# Designing a minibinder against a 6-phosphogluconate dehydrogenase NADP-binding domain

The target is a Colwelliaceae protein annotated as containing a 6-phosphogluconate dehydrogenase NADP-binding domain. The binder has 67 residues and three helices.

Target sequence: MKDQIAIIGAGWLGLPLAKYLKQDGHSVVVTATTAFAVEKLAAQQLQAYLFNLPEVENSSEVFHCQTLIICIPPGIRYGKSDYPEKIVAIIKQAEQSTSKVESIILLSSTSVYNGLQGPVNEDSALNLNAEKVAILHRAEQLVSASKIPHKTVLRLAGLVGYDRQPGRFFKNGKAIANPDSVINLIHRDDVVAIIANLLSQQQQNNIGTDQIYNCVAPKHPTRRQFYQKAIAALTQPSAIFSEQCEINGKLIESIYFEKLHYQFHYPDMMTWLDKVELNSKFEGK

Starting binder: NLENLSEEEMKDLMDDFKDMRFAAFEEDDDDEADQELAKAFRSLVEAARANGFDELLMEFMEYYMTF

Co-folded model of the target and the binder:
């Protein structure tokens, strides 16, 4: 029998994750922040609840789970700084649940590495003087310090795939910075599959739990190589690159990832762009 | 300004915001970019509310309150 899963935030990533896990035999509960979104989720045969943090009243149905997946972004880029408070509210309710939540998976971000240069990994020291880094790290620390038995942090690289097409990121005149540095991206299908793999290992003996993982495609083409191809795949105007003298960008390495024994769908984003180009031509674009 | 926008114009601005958000993920100078994103977000929310695009506003809020 598969675990009962709760996903806090059934948005662009959380919704396909929920559908995948349900098809894989899990009992899944999801949340959204508006009644409109909850209605749309219910129309797709998902068990959905309104859960708007940090001010939302307790919902025992959400925390009636064995595994809780926190799939909400920090919101720092949108003028919000209440992310740690949201995490505290989630953890507090999980700890108070009579169903004894056994595991938390936090979807974090490789933005925690902002301000660093060169190769970085899960053991790298962070630039905590940057406010956004401190906020992300605080949320990770709150999860790690919780009373929940198993705690996993997935630091997601830049999420792409489906309607999130890199060839559109730099429209209308802004030069693309740091063309000789590398990309650090991950396809949505790989994020869903990584989480499913972790849940499978969790059901066996928790081998992949209690760890921070950098979730990033292992091949790192240059930004010039990648964005030239991405833009061309969508038949957009040619890329303009900034002539910046950055010797090193960040190269995000995943030094604990072998614990998951995971095979990427898209280990090299350049091959994913071949698929993007083919789909664009086939659809008459 | 943001007065008298059609629903299609509002969608176009929201789509431009989404692309601006992802462009910012690729940059290291985050404080100024975060402030610009925050201002743009607030302006779009206010515009959607002022023009009565309740459904579009809820979709936009949901997009940025979840992954």
């Amino acid at each position: 029998m598969k675990d009962q899963i709760a996903i806090i935030g059934a948005g662009w990533l959380g919704l396909p994750l929920a559908k995948y896990l349900k098809q894989d035999g899990h009992s899944v509960v999801v949340t959204a922040t508006t009644a409109f979104a909850v209605e749309k989720l219910a129309a797709q045969q998902l068990q959905a609840y309104l859960f708007n943090l940090p001010e939302v009243e307790n919902s025992s149905e959400v925390f009636h789970c064995q595994t809780l997946i926190i799939c909400i972004p920090p919101g720092i880029r949108y003028g919000k700084s209440d992310y740690p408070e949201k995490i505290v509210a989630i953890i507090k309710q999980a700890e108070q649940s009579t169903s004894k939540v056994e595991s938390i998976i936090l979807l974090s971000s490789t933005s925690v590495y902002n301000g660093l240069q060169g190769p970085v990994n899960e053991d790298s020291a962070l630039n905590l003087n940057a406010e956004k880094v401190a906020i992300l790290h605080r949320a990770e620390q709150l999860v790690s310090a919780s009373k929940i038995p198993h705690k996993t942090v997935l630091r997601l690289a830049g999420l792409v795939g489906y309607d999130r097409q890199p060839g559109r990121f730099f429209k209308n005149g802004k030069a693309i910075a740091n063309p000789d540095s590398v990309i650090n991206l991950i396809h949505r299908d790989d994020v869903v599959a990584i989480i499913a793999n972790l849940l499978s290992q969790q059901q066996q003996n928790n081998i992949g739990t209690d760890q921070i993982y950098n979730c990033v495609a292992p091949k790192h083409p240059t930004r010039r190589q990648f964005y030239q191809k991405a833009i061309a795949a969508l038949t957009q105007p040619s890329a303009i690159f900034s002539e910046q003298c950055e010797i090193n960008g960040k190269l995000i390495e995943s030094i604990y990832f072998e614990k998951l024994h995971y095979q990427f769908h898209y280990p090299d984003m350049m091959t994913w762009l071949d698929k993007v180009e083919l789909n664009s031509k086939f659809e008459g674009k | 300004n943001l007065e008298n926008l059609s629903e299609e114009e509002m969608k176009d601005l929201m789509d431009d915001f989404k692309d601006m958000r992802f462009a910012a993920f690729e940059e290291d100078d985050d404080d100024e970019a975060d402030q610009e994103l925050a201002k743009a977000f607030r302006s779009l929310v206010e515009a959607a509310r002022a023009n009565g695009f309740d459904e579009l506003l809820m979709e936009f809020m949901e997009y940025y309150m979840t992954f």

The site mixes loops and helices. It includes the target's basic R77, K132, R164, K171 and R223, its aromatic F36, Y78 and F169, and a nonpolar patch around L13 and L107.

All structures and binding effects here come from computer modelling, not measurement. Each mutant carries one swap and is compared with the current lead, the best design so far.

## 1. F41L

What happens when F41, in the binder's second helix, becomes leucine?

Result: F41L is predicted to be advantageous. The phenylalanine has no stable contact with the target, whereas leucine rests against the target's Y78, as binder L37 now does too. A smaller, nonaromatic side chain may fit more easily beside that ring. This mutant becomes the current lead.

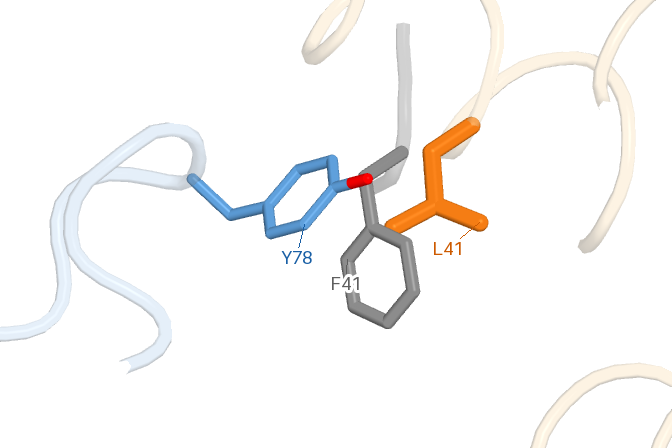
F41L beside target Y78, with the old side chain in gray, the new one in orange and the target in blue. In every panel, a dashed line is a polar contact in that particular model; the text counts only contacts that most of the models share.

## 2. Y63H

Can histidine stand in for Y63 in the binder's third helix?

Result: The swap is expected to hurt. Tyrosine lies against the target's G11, W12 and L15. Histidine keeps the contact and backbone hydrogen bond with W12 but loses the other two residues, probably because its smaller, more polar ring covers this surface less well. Y63 stays.

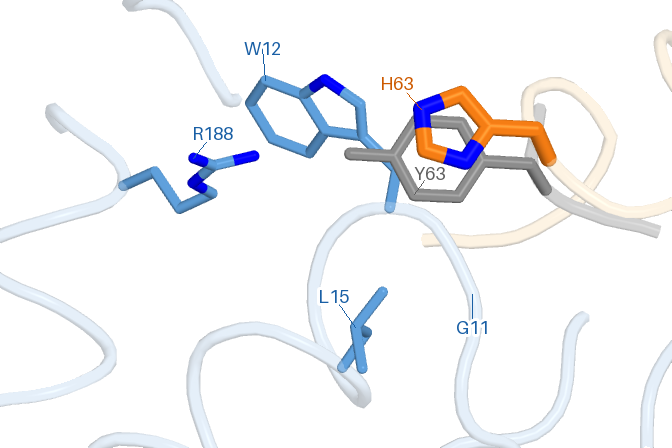
Y63H with target G11, W12 and L15.

## 3. E26Y

What if tyrosine replaces E26 in the binder's first helix?

Result: E26Y is predicted to be tolerated, with no real gain or loss. Glutamate forms a salt bridge with the target's R223 and a hydrogen bond with Y227. Tyrosine instead settles among the target's G158, V160, P166, F169 and L185, and hydrogen-bonds to the L159 backbone. Nonpolar burial seems to offset the lost charge pair. The current lead keeps E26.

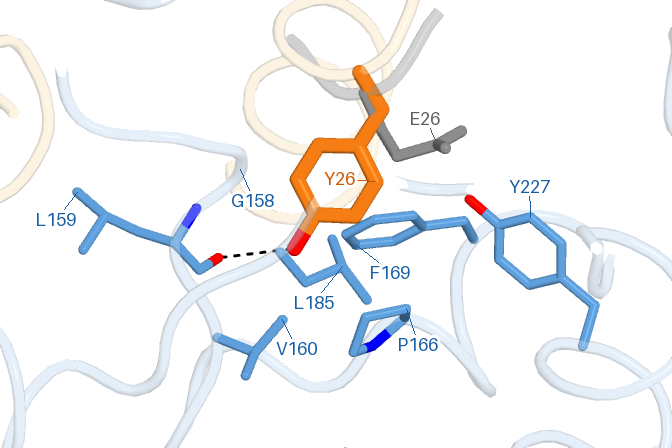
E26Y with target L159, V160, F169, L185 and Y227.

## 4. F25H

How does histidine fare in place of the binder's neighbouring F25?

Result: The prediction is essentially neutral. Phenylalanine leans on the target's R77, while histidine hydrogen-bonds to it. Arginine offers both a surface to lie against and hydrogen-bond donors, so the two contacts may be of similar value. The swap is not carried forward.

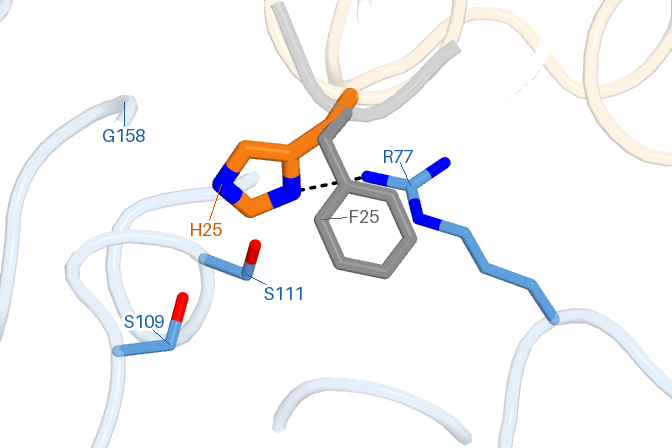
F25H with target R77, S109 and S111.

## 5. L37K

What does a lysine do in place of L37 in the binder's second helix?

Result: L37K is predicted to be damaging. Leucine touches the target's Y78, but lysine finds no lasting partner, and binder D28 loses its bonds to the target's R77 and S111. A flexible, positive side chain is plausibly a poor match for a tyrosine flanked by arginine. L37 is retained.

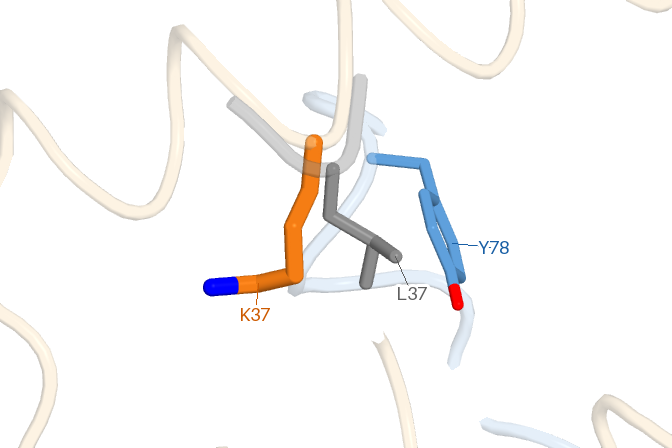
L37K beside target Y78.

## 6. Y64P

How does the binder's third helix respond to proline in place of Y64?

Result: This swap is expected to hurt binding. Tyrosine contacts the target's W12 and D163 and hydrogen-bonds to the latter, whereas proline only grazes the target's R164. Proline also lacks the backbone NH used in helical hydrogen bonds, so local strain may add to the cost of losing the ring. The current lead is unchanged.

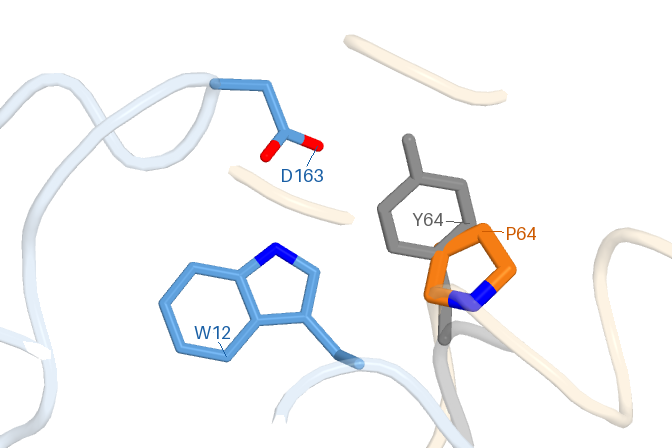
Y64P with target W12 and D163.

## 7. L41V

What follows when the binder's L41 is shortened to valine?

Result: L41V is expected to help. Both side chains touch the target's Y78, so that contact alone does not explain the gain. Elsewhere, binder A24 meets the target's R77 and binder D31 bonds to the target's E131 backbone, while binder R21 loses its hydrogen bond to Y78. Valine may let the helices settle differently while preserving the nonpolar contact. This mutant is the new current lead.

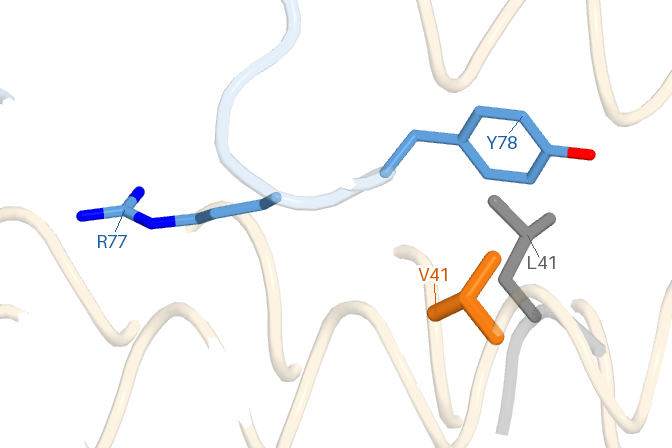
L41V with target R77 and Y78.

## 8. R21S

What if R21, in the binder's first helix, gives way to serine?

Result: The swap is predicted to be tolerated, leaving binding about level. R21 makes a backbone hydrogen bond with the target's R77 but sits near the like-charged target R164. Serine touches the target's Y78 instead, and the binder shifts position. Any relief from repulsion may be cancelled by contacts lost in that move. R21 remains.

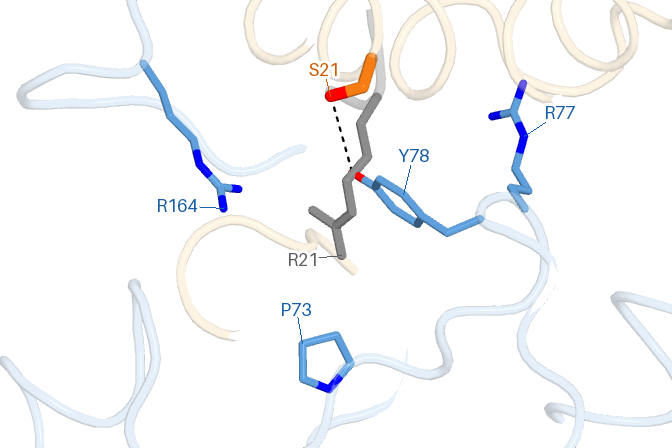
R21S with target R77, Y78 and R164.

## 9. E26Q

What is the effect of glutamine in place of the binder's E26?

Result: E26Q is predicted to be damaging. The salt bridge and backbone hydrogen bond with the target's R223 disappear, as does the contact with Y227. Glutamine touches only the target's F169, and the binder repositions. Tyrosine also gave up the charge, but glutamine appears to lack the nonpolar surface to compensate. The current lead holds.

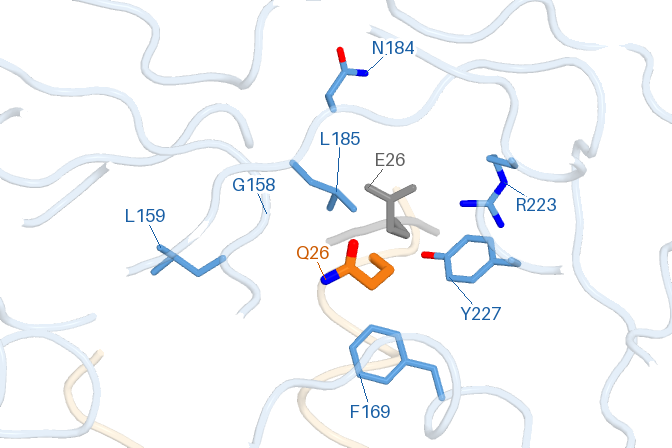
E26Q with target F169, R223 and Y227.

## 10. D29P

How does proline fare in place of D29, in the loop between the binder's first two helices?

Result: The model predicts that D29P is advantageous. Aspartate only brushes the target's N114 and K132, whereas the proline's backbone hydrogen-bonds to both. Next door, binder D28 gains hydrogen bonds with the target's S111 and N114. Proline's rigidity probably holds the loop in a shape that suits these partners. This mutant takes over as the current lead.

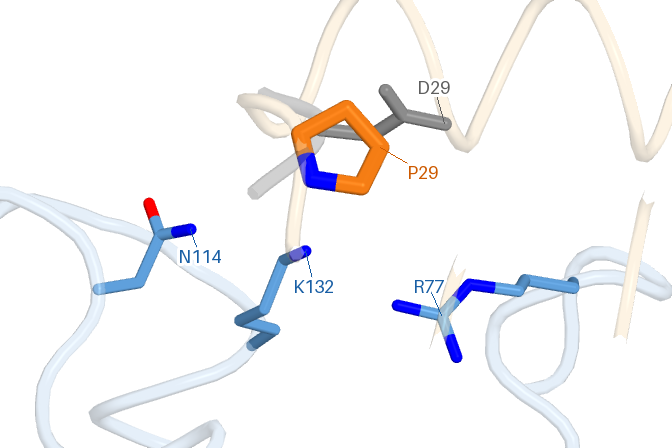
D29P with target R77, N114 and K132.

## 11. P29E

And if the binder's P29 becomes glutamate?

Result: P29E is expected to hurt. The backbone hydrogen bonds to the target's N114 and K132 fade to glancing contacts, and binder D28 loses its bond to the target's S111. Neither acidic residue tried here engages the nearby lysine well, suggesting that loop shape matters more than charge at this position. P29 is kept.

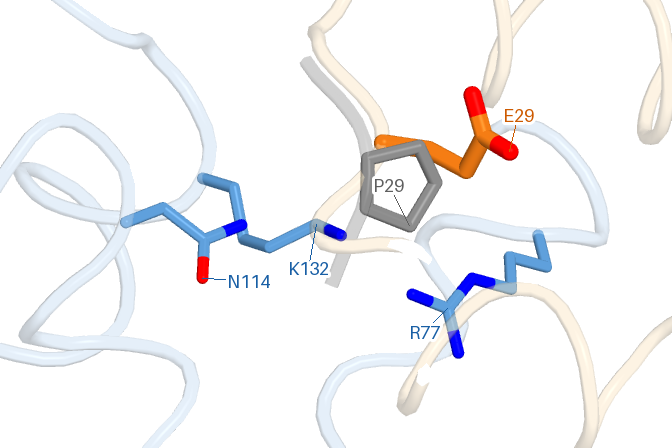
P29E with target R77, N114 and K132.

## 12. F67N

What happens when the binder's C-terminal F67 becomes asparagine?

Result: F67N is predicted to be severely damaging. Phenylalanine nestles among the target's L13, C71, I72, P73, L107, L156 and L159, and its backbone hydrogen-bonds to the target's R164. Asparagine makes only faint contacts. It is probably too small and polar to fill this hydrophobic pocket. The swap is discarded.

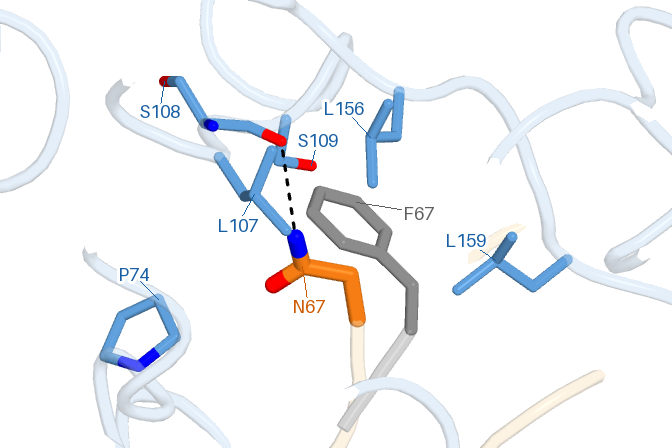
F67N, with the old binder laid onto the new pose, near target L107, L156 and L159.

## 13. E62P

What does proline do in place of E62 in the binder's third helix?

Result: E62P is expected to hurt greatly. Glutamate rests on the target's A37 and forms a salt bridge with its K40. The mutant cannot be placed reliably on the target, so its contacts are unknown. Besides removing the charge, proline may distort the helix leading to binder F67. E62 stays.

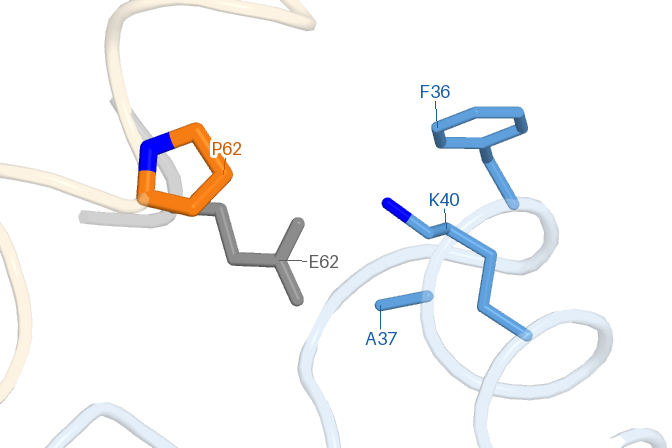
E62P with target F36, A37 and K40.

## 14. V41A

What if the binder's V41 is trimmed to alanine?

Result: The swap is predicted to be highly damaging. Valine touches the target's Y78, but alanine keeps no consistent contact, and the binder shifts. Across the variants, phenylalanine seems too bulky and alanine too short, with leucine workable and valine the best fit. The current lead keeps V41.

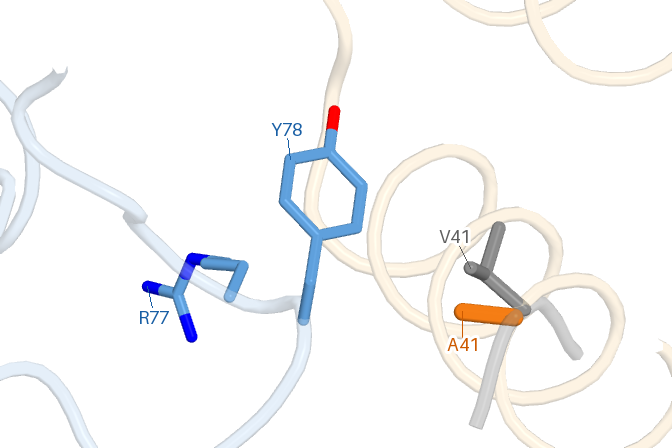
V41A with target R77 and Y78.

## The best design

The best design comes from mutant 10 and differs from the start by F41V and D29P. It is predicted to bind far better than the starting binder, with a confidently modelled interface.

Final binder: NLENLSEEEMKDLMDDFKDMRFAAFEEDPDDEADQELAKAVRSLVEAARANGFDELLMEFMEYYMTF

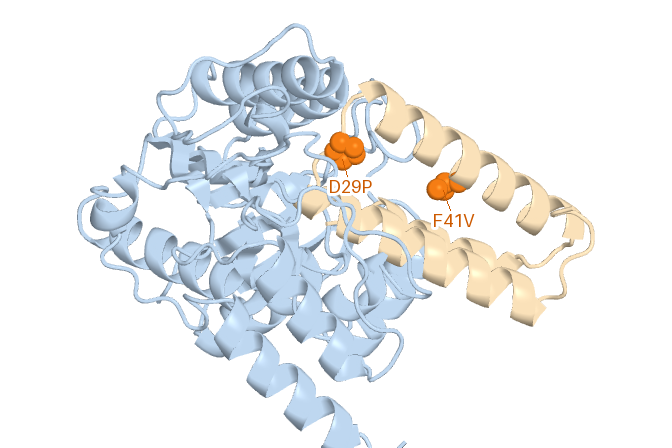
The final complex, with the target in pale blue, the binder in pale orange and the side chains that differ from the start as orange spheres.

## What does this target want from a binder?

The predictions favor a large hydrophobic side chain at binder position 67, filling the pocket around the target's L13, L107 and L159. Near the target's R77 and Y78, they favor valine at binder position 41 and leucine over lysine at 37. Tyrosines are preferred at binder positions 63 and 64, although their modelled partners vary between designs.

Acidic binder residues complement the target's basic surface: in the final model, E26 pairs with R223, D28 with K132 and K250, and E62 with K40. Tyrosine is a comparable alternative at binder position 26, and positions 21 and 25 allow some variation. At binder position 29, proline is favored, with its backbone bonding to the target's N114 and K132.

The predictions argue against proline at binder positions 62 and 64, a small polar residue at 67, histidine at 63, glutamine at 26, acidic residues at 29, and either a bulky ring or alanine at 41.